# A nanobody against a CopG family transcriptional regulator

The target is a bacterial CopG family transcriptional regulator.

Target sequence: MAVIDLIAKELEMEPNELLQESLKIYLARRLIKVETEIFRIAKRHGVKEVSELDSRIREGIVSEKEAFEDYFALDHLEAEKERISKSLEKL

Starting nanobody, numbered sequentially along the chain: EVQLVESGGGLVQAGGSLRLFCAASGFIDSNGAAAWLRQAPGKRREWVALILRRLGTRYADSVKDRFTISRDNAKNTVSLQMNSLKPEDTAIYFCARQLDDGEILWGQGTQVTVSS

The predicted pose of the binder on its target:
Amino acid sequence: MAVIDLIAKELEMEPNELLQESLKIYLARRLIKVETEIFRIAKRHGVKEVSELDSRIREGIVSEKEAFEDYFALDHLEAEKERISKSLEKL
Amino acid sequence: EVQLVESGGGLVQAGGSLRLFCAASGFIDSNGAAAWLRQAPGKRREWVALILRRLGTRYADSVKDRFTISRDNAKNTVSLQMNSLKPEDTAIYFCARQLDDGEILWGQGTQVTVSS
């Protein structure tokens, strides 16, 4: 018997119901973590998203060395945010 | 442990061309951000070309219209085509690639020397 079946029985839930709720909670928590990190990085540069940081780098306002790593981080996190959001829509 | 290996560097006359390649020794998310940076003697490391997941490509003003970054997802390589090379392009060129967990992996660098 799979672990999810044992836990669902103990919690008086259908296994599929437990799976759906668990996925929603997991994805929602992951989304919050990603959004928090995006906010932390964006606040450091006074921007809302990667395209705005890109504009500031091109204008010479932001240090290229520090901005490069944050540029990569924001690009990664924005992609993760979109992926998680799309996954949530499927539930 | 995955490593990046740059190749294609060398000595070239001003006005010439070189193509740099960045290969991974193992599995890497082919869609992640990648970049070429360079460090000239006595100067800070600077980015020259970026290829981003969402925003496409970006170039430093000093190399715009002369350098082209591309990726080949089938071979999981990133390349930098460098045309109309100038002595001021002389530097060690580094590849950086973002892993699927967001961590940045760096290559060891390849020397490009442009003689007048």
């Amino acid at each position: 018997m799979a672990v999810i079946d044992l836990i669902a029985k103990e919690l008086e839930m259908e296994p599929n119901e437990l799976l759906q709720e668990s996925l929603k909670i997991y994805l929602a928590r992951r989304l919050i973590k990603v959004e928090t990190e995006i906010f932390r990085i964006a606040k450091r540069h006074g921007v809302k998203e990667v395209s705005e940081l890109d504009s500031r780098i091109r204008e010479g306002i932001v240090s290229e060395k520090e901005a490069f790593e944050d540029y990569f981080a924001l690009d990664h996190l924005e992609a993760e945010k979109e992926r998680i959001s799309k996954s949530l829509e499927k539930l | 442990e995955v490593q990046l290996v740059e190749s294609g560097g060398g000595l070239v006359q001003a006005g010439g061309s070189l193509r740099l390649f960045c290969a991974a020794s193992g599995f890497i998310d082919s869609n992640g951000a990648a970049a070429w940076l360079r460090q000239a003697p006595g100067k800070r490391r600077e980015w020259v070309a970026l290829i981003l997941r969402r925003l496409g490509t970006r170039y430093a003003d000093s190399v715009k219209d002369r350098f082209t970054i591309s990726r080949d997802n089938a071979k999981n390589t990133v390349s930098l085509q460098m045309n109309s090379l100038k002595p001021e392009d002389t530097a060690i060129y580094f590849c950086a690639r973002q892993l699927d967990d967001g961590e940045i992996l760096w290559g060891q660098g390849t020397q490009v020397t442009v003689s007048s």

All structures here are predicted, and every verdict on binding is computed from them rather than measured.

## 1. R54V+R97K

R54V+R97K is predicted to improve binding over the starting design and becomes the current lead. In CDR2, Val54 keeps the arginine's backbone hydrogen bond to target Asp75 and its contacts with target Glu78 and Ala79, while also resting against Asp75. Binder Leu55 gains a backbone hydrogen bond to that aspartate, and binder Trp47 meets target Phe68. Position 97 has no lasting contact before or after, but the two changes are not separated, so neither can take the credit.

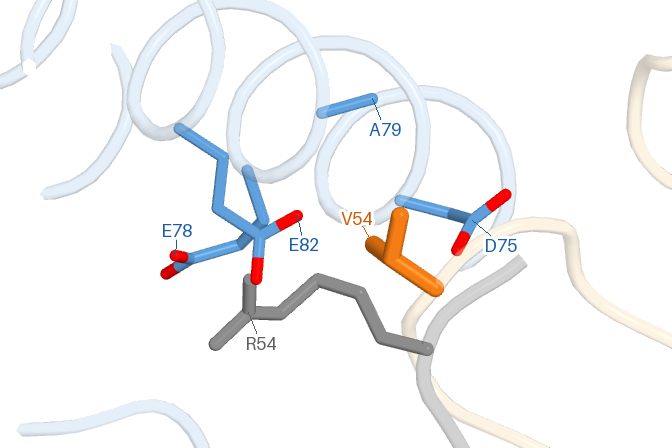
R54V, with the old side chain in gray, the new one in orange, and target Asp75, Glu78, Ala79 and Glu82 in blue. The close-ups each come from a single predicted structure, whose polar contacts are dashed; the text counts only contacts that most of the models share.

## 2. A35V

A35V scores about level with the current lead and is not kept. Valine, like alanine at this CDR1 position, lies against target Phe68 and Phe72. Binder Leu50 gains contact with Phe72 while binder Trp47 loses Phe68, so the added bulk seems only to redistribute the packing.

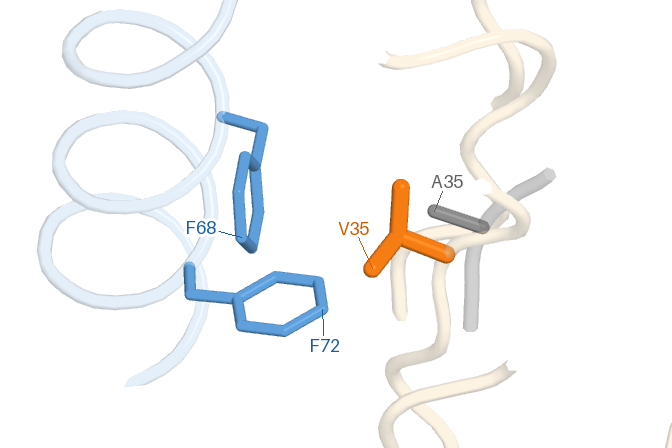
A35V beside target Phe68 and Phe72.

## 3. I28T+G32T

The I28T+G32T mutant is a better predicted binder and becomes the current lead. Neither CDR1 position touches the target consistently, before or after, so the contacts do not explain the gain.

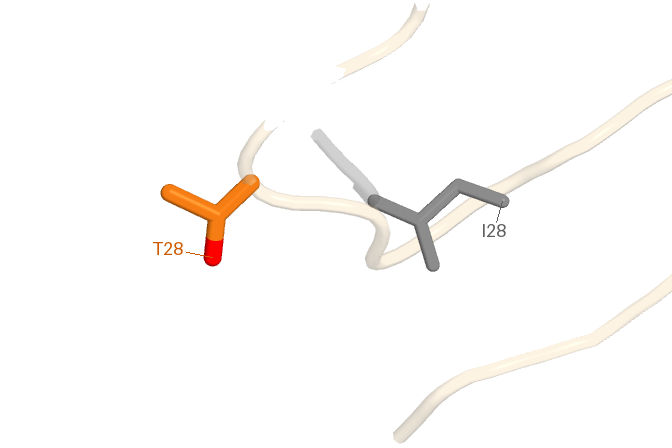
I28T, with the old binder overlaid on the new pose and no target residue near enough to draw.

## 4. L55M+D100E

With L55M+D100E, predicted affinity is essentially unchanged, and the current lead stands. Met55 preserves the leucine's contacts with target Leu74 and Asp75, including the backbone hydrogen bond, and also reaches target Tyr71. A flexible hydrophobic chain appears to be an adequate substitute here. In CDR3, either acid at position 100 only grazes target His76.

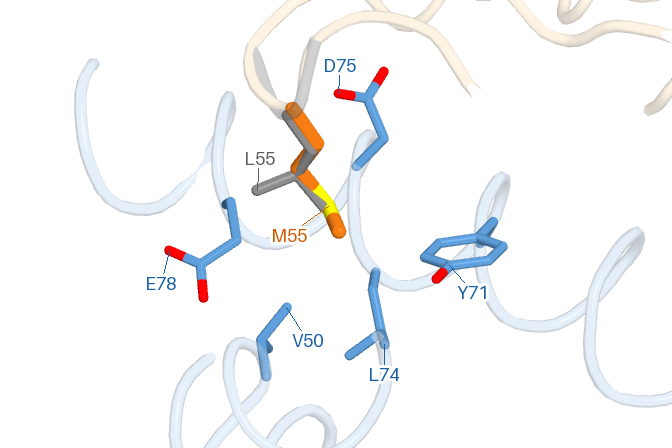
L55M among target Val50, Tyr71, Leu74, Asp75 and Glu78.

## 5. D100E

D100E alone makes no appreciable difference to predicted binding and is set aside. Lengthening the side chain by a methylene keeps its charge and leaves the contact with target His76 marginal. This suggests that the previous mutant combines two neutral changes, with no hidden gain cancelling a loss.

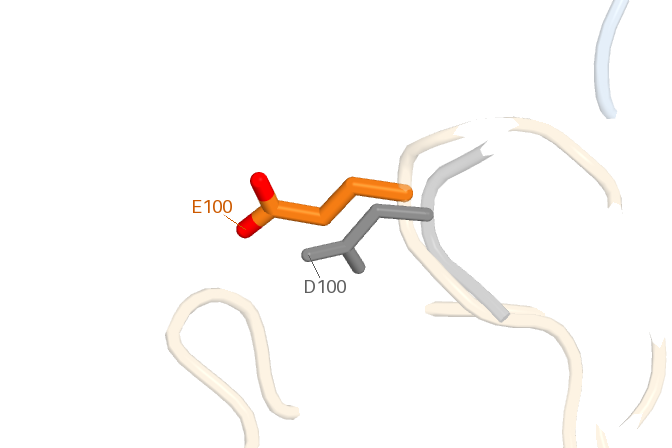
D100E, with no target residue within drawing range.

## 6. L50I+Q98D

L50I+Q98D is predicted to impair binding and is dropped. Ile50 in CDR2 retains the leucine's contacts with target Phe68 and Tyr71. In CDR3, Asp98 still touches target Phe72 but lacks the glutamine's hydrogen bond to its backbone, as expected of a shorter side chain with no donor. That loss may outweigh a new salt bridge from binder Arg53 to target Asp75, although L50I could also contribute.

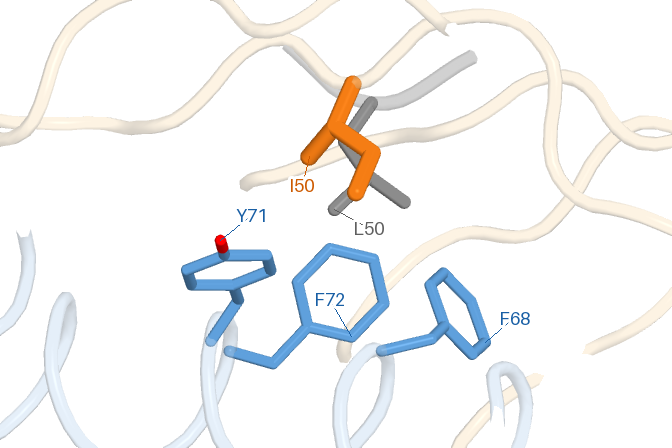
L50I beside target Phe68, Tyr71 and Phe72.

## 7. R58S

R58S scores below the current lead, so the arginine stays. In CDR2, binder Arg58 forms a salt bridge with target Asp54 and lies against target Tyr71. Serine is short and uncharged, and merely brushes Tyr71 and the target's own Arg58. Losing the ion pair and its packing is the likely cost, and binder Trp47 also parts from target Phe68.

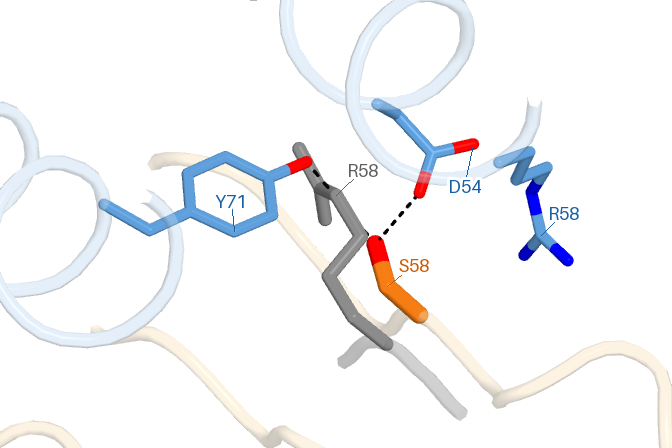
R58S with target Asp54, Arg58 and Tyr71.

## 8. Q98P

Q98P is predicted to improve binding greatly, and this mutant becomes the current lead. Proline gives up the hydrogen bond to the backbone of target Phe72, showing that bond to be dispensable, and sits against both Phe72 and target His76. The pose shifts: binder Trp47 gains a hydrogen bond to target Glu64, and binder Arg53 one to His76. Meanwhile, binder Leu50 loses its packing against target Tyr71, as does binder Leu55 against target Leu74 and Asp75. The proline ring plausibly suits its aromatic neighbours and may also stiffen CDR3.

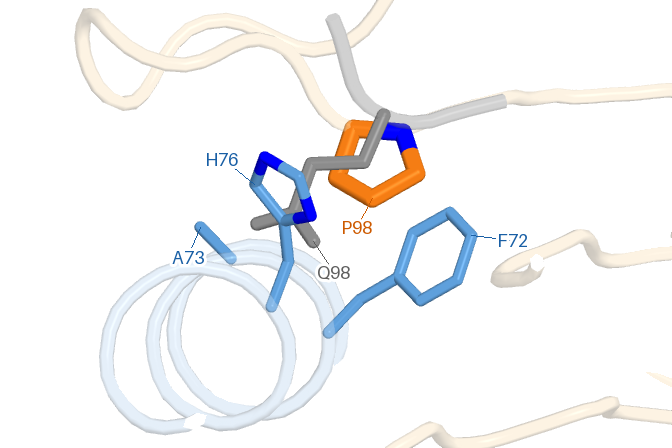
Q98P with target Phe72, Ala73 and His76, the old binder overlaid on the new pose.

## 9. L55F

Predicted affinity is much lower with L55F, which is rejected. In the shifted pose, binder Leu55 rests against target Val50, Asp54 and Tyr71 while its backbone bonds to target Asp75. Phenylalanine keeps that packing and adds target Ser51, but the backbone bond disappears. Binder Val54 also leaves target Ala79, and binder Trp47 loses its bond to target Glu64. The rigid ring may be too bulky to let CDR2 seat properly.

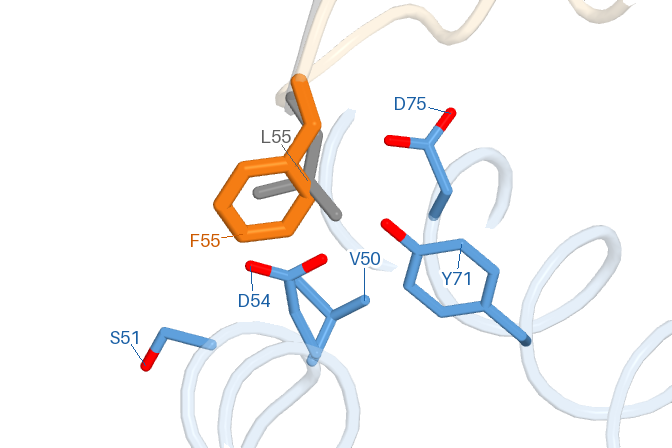
L55F among target Val50, Ser51, Asp54, Tyr71 and Asp75.

## 10. R58Y+P98V

R58Y+P98V gives a far poorer predicted binder, and neither change is kept. Tyr58 reduces the salt bridge with target Asp54 to a hydrogen bond and leans on target Ile57 and Arg58. Val98 holds target Phe72 but loses His76. The pose moves, taking binder Trp47 from target Glu64 to Val62 and Ser63. Each change removes a plausible anchor, and their shares of the loss are unknown.

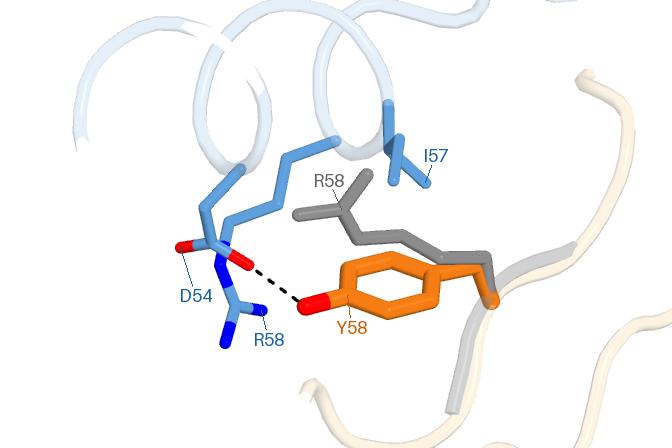
R58Y with target Asp54, Ile57 and Arg58, the old binder overlaid on the new pose.

## 11. T57I

T57I scores above the current lead and takes its place. Neither threonine nor isoleucine at this CDR2 position makes a persistent contact with the target. The new interaction appears in CDR1, where binder Ser30 touches target Arg83 and forms a hydrogen bond with it. The effect is presumably indirect, by a route the contacts do not reveal.

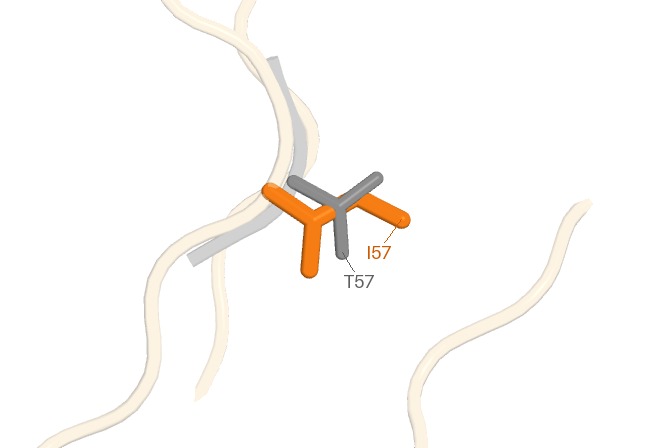
T57I, with no target residue close enough to show.

## 12. V54R

The reversion V54R leaves predicted binding about where it is, and valine is retained. Arginine keeps the backbone bond to target Asp75 and forms salt bridges with target Glu78 and Glu82. It gives up the valine's packing against target Val50 and Asp75, and binder Trp47 loses its bond to target Glu64. These effects may cancel, since surface ion pairs often yield little in competition with water.

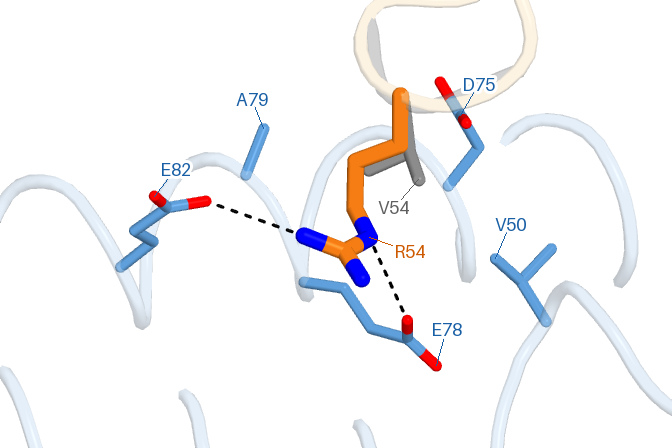
V54R with target Val50, Asp75, Glu78, Ala79 and Glu82.

## 13. R53E+V54N

R53E+V54N is predicted to impair binding severely and is discarded. Binder Arg53 pairs with target Glu80 despite lying near target Arg83. Glutamate pairs with Arg83 instead but brings negative charge close to target Asp75, and binder Ser30 loses its hold on Arg83. Asn54 adds hydrogen bonds to Asp75 while surrendering contact with target Val50 and Ala79. Charge reversal on this largely acidic patch, lost nonpolar packing or both could be responsible.

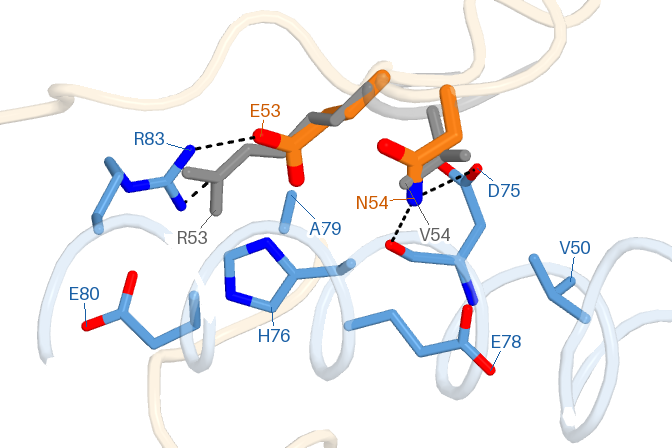
R53E+V54N with target residues including Val50, Asp75, Ala79, Glu80 and Arg83.

## 14. S30Y+I104Y

The S30Y+I104Y mutant scores far below the current lead and goes no further. Tyr30 loses the serine's hydrogen bond to target Arg83 and finds no stable partner. In CDR3, Tyr104 keeps target Glu69 and Phe72 but loses the isoleucine's contact with Ala73. Binder Asn31 and Leu37 also separate from target His76 and Phe68, respectively. One or both rings may be too large for their sites.

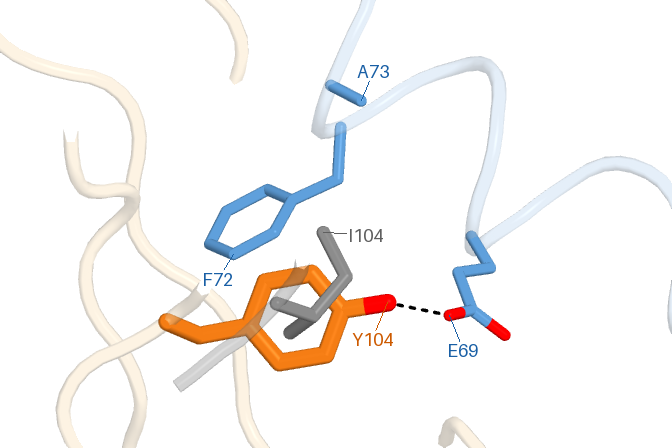
I104Y beside target Glu69, Phe72 and Ala73.

## 15. L52A+P98T

For L52A+P98T, predicted affinity is far lower, so the current lead remains. Binder Leu52 spans target Tyr71, Phe72 and Asp75, whereas alanine reaches only Asp75. Thr98 keeps the proline's partners and adds a hydrogen bond to target His76, but binder Ser30 and Asn31 lose contact with target Arg83 and His76. Lost packing against the aromatic rings is a plausible cause, as is the loss of proline's rigidity.

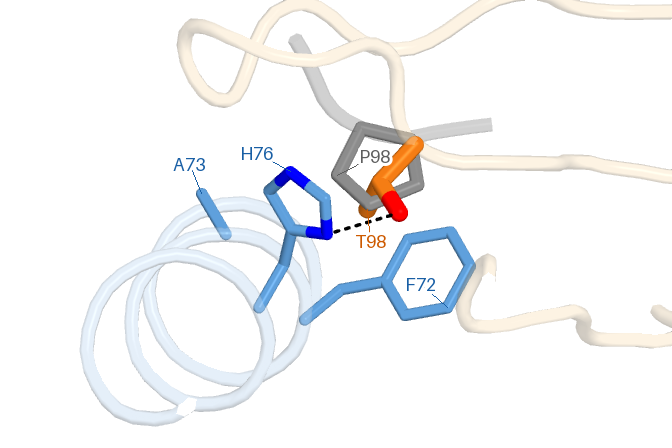
P98T beside target Phe72, Ala73 and His76.

## 16. A33S

A33S is neither a better nor a poorer predicted binder and is not adopted. Alanine at this CDR1 position only skims target Phe72, while serine makes fuller contact. Its hydroxyl gains no hydrogen bond to the target, which may be why the closer fit brings no clear benefit.

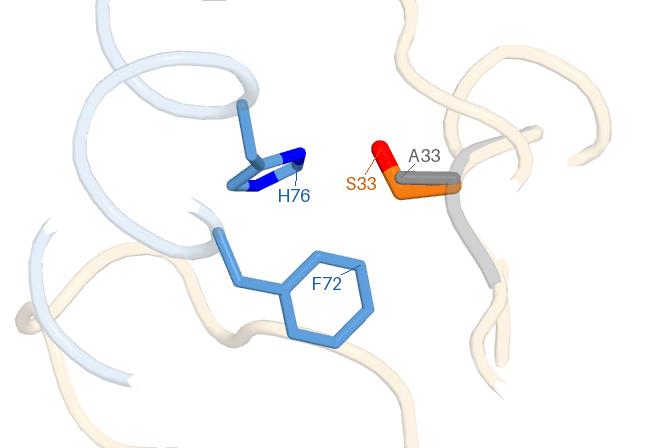
A33S near target Phe72 and His76.

## 17. I51P+R58H

I51P+R58H is predicted to impair binding sharply and is not carried forward. His58 loses the salt bridge with target Asp54 and makes only glancing contact with target Tyr71. Position 51 scarcely meets target Phe72 in either form, though proline could distort the strand leading into the CDR2 loop. Binder Ser30 and Asn31 again let go of target Arg83 and His76. The result agrees with R58S, but its size cannot be assigned to either change.

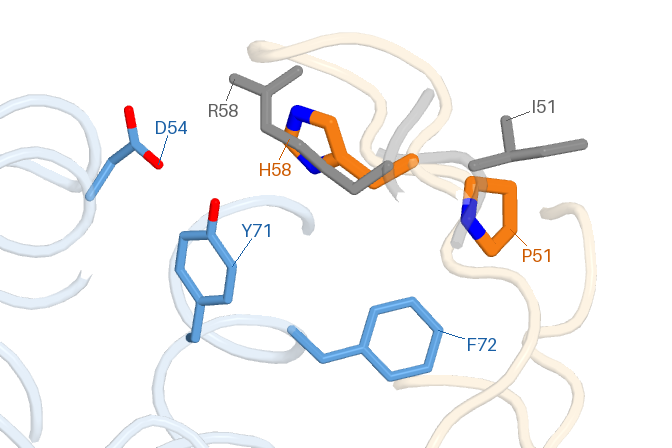
I51P+R58H with target Asp54, Tyr71 and Phe72.

## What the target wants from a binder

The best design is mutant 11, which carries I28T+G32T+R54V+T57I+R97K+Q98P. It is a far better predicted binder than the starting nanobody, and its interface is modelled with confidence.

Final sequence: EVQLVESGGGLVQAGGSLRLFCAASGFTDSNTAAAWLRQAPGKRREWVALILRVLGIRYADSVKDRFTISRDNAKNTVSLQMNSLKPEDTAIYFCAKPLDDGEILWGQGTQVTVSS

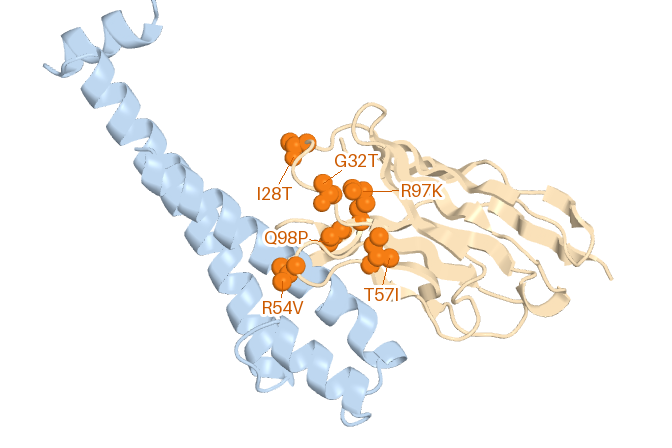
The final complex, with the target in pale blue, the binder in pale orange and the side chains that differ from the start as orange spheres.

The predictions favor aliphatic side chains over the target's helical aromatic patch of Phe68, Tyr71 and Phe72, supplied by binder Ala35, Leu37, Leu50, Leu52 and Ile104. The clearest preference is for proline at binder position 98, against target Phe72 and His76.

Around this core, they favor a CDR2 backbone that bonds to target Asp75 through positions 53 to 55. Position 54 accepts valine or arginine. Position 55 suits leucine, with methionine tolerated in the earlier pose. Binder Arg58 is worth keeping opposite target Asp54, since every mutant replacing it scores lower. Support for binder Arg53 opposite target Glu80, and for a small polar Ser30 opposite target Arg83, rests on paired changes. Positions outside the contact surface matter too, as T57I and I28T+G32T show.

The predictions disfavor phenylalanine at binder position 55 and serine at 58. Less certainly, because the changes come in pairs, they also disfavor an acid at 53, asparagine at 54, alanine at 52, proline at 51 and tyrosine at 30 or 104. Extra bulk or hydrogen bonding alone does not ensure higher predicted affinity, particularly when existing packing or charge pairing is given up.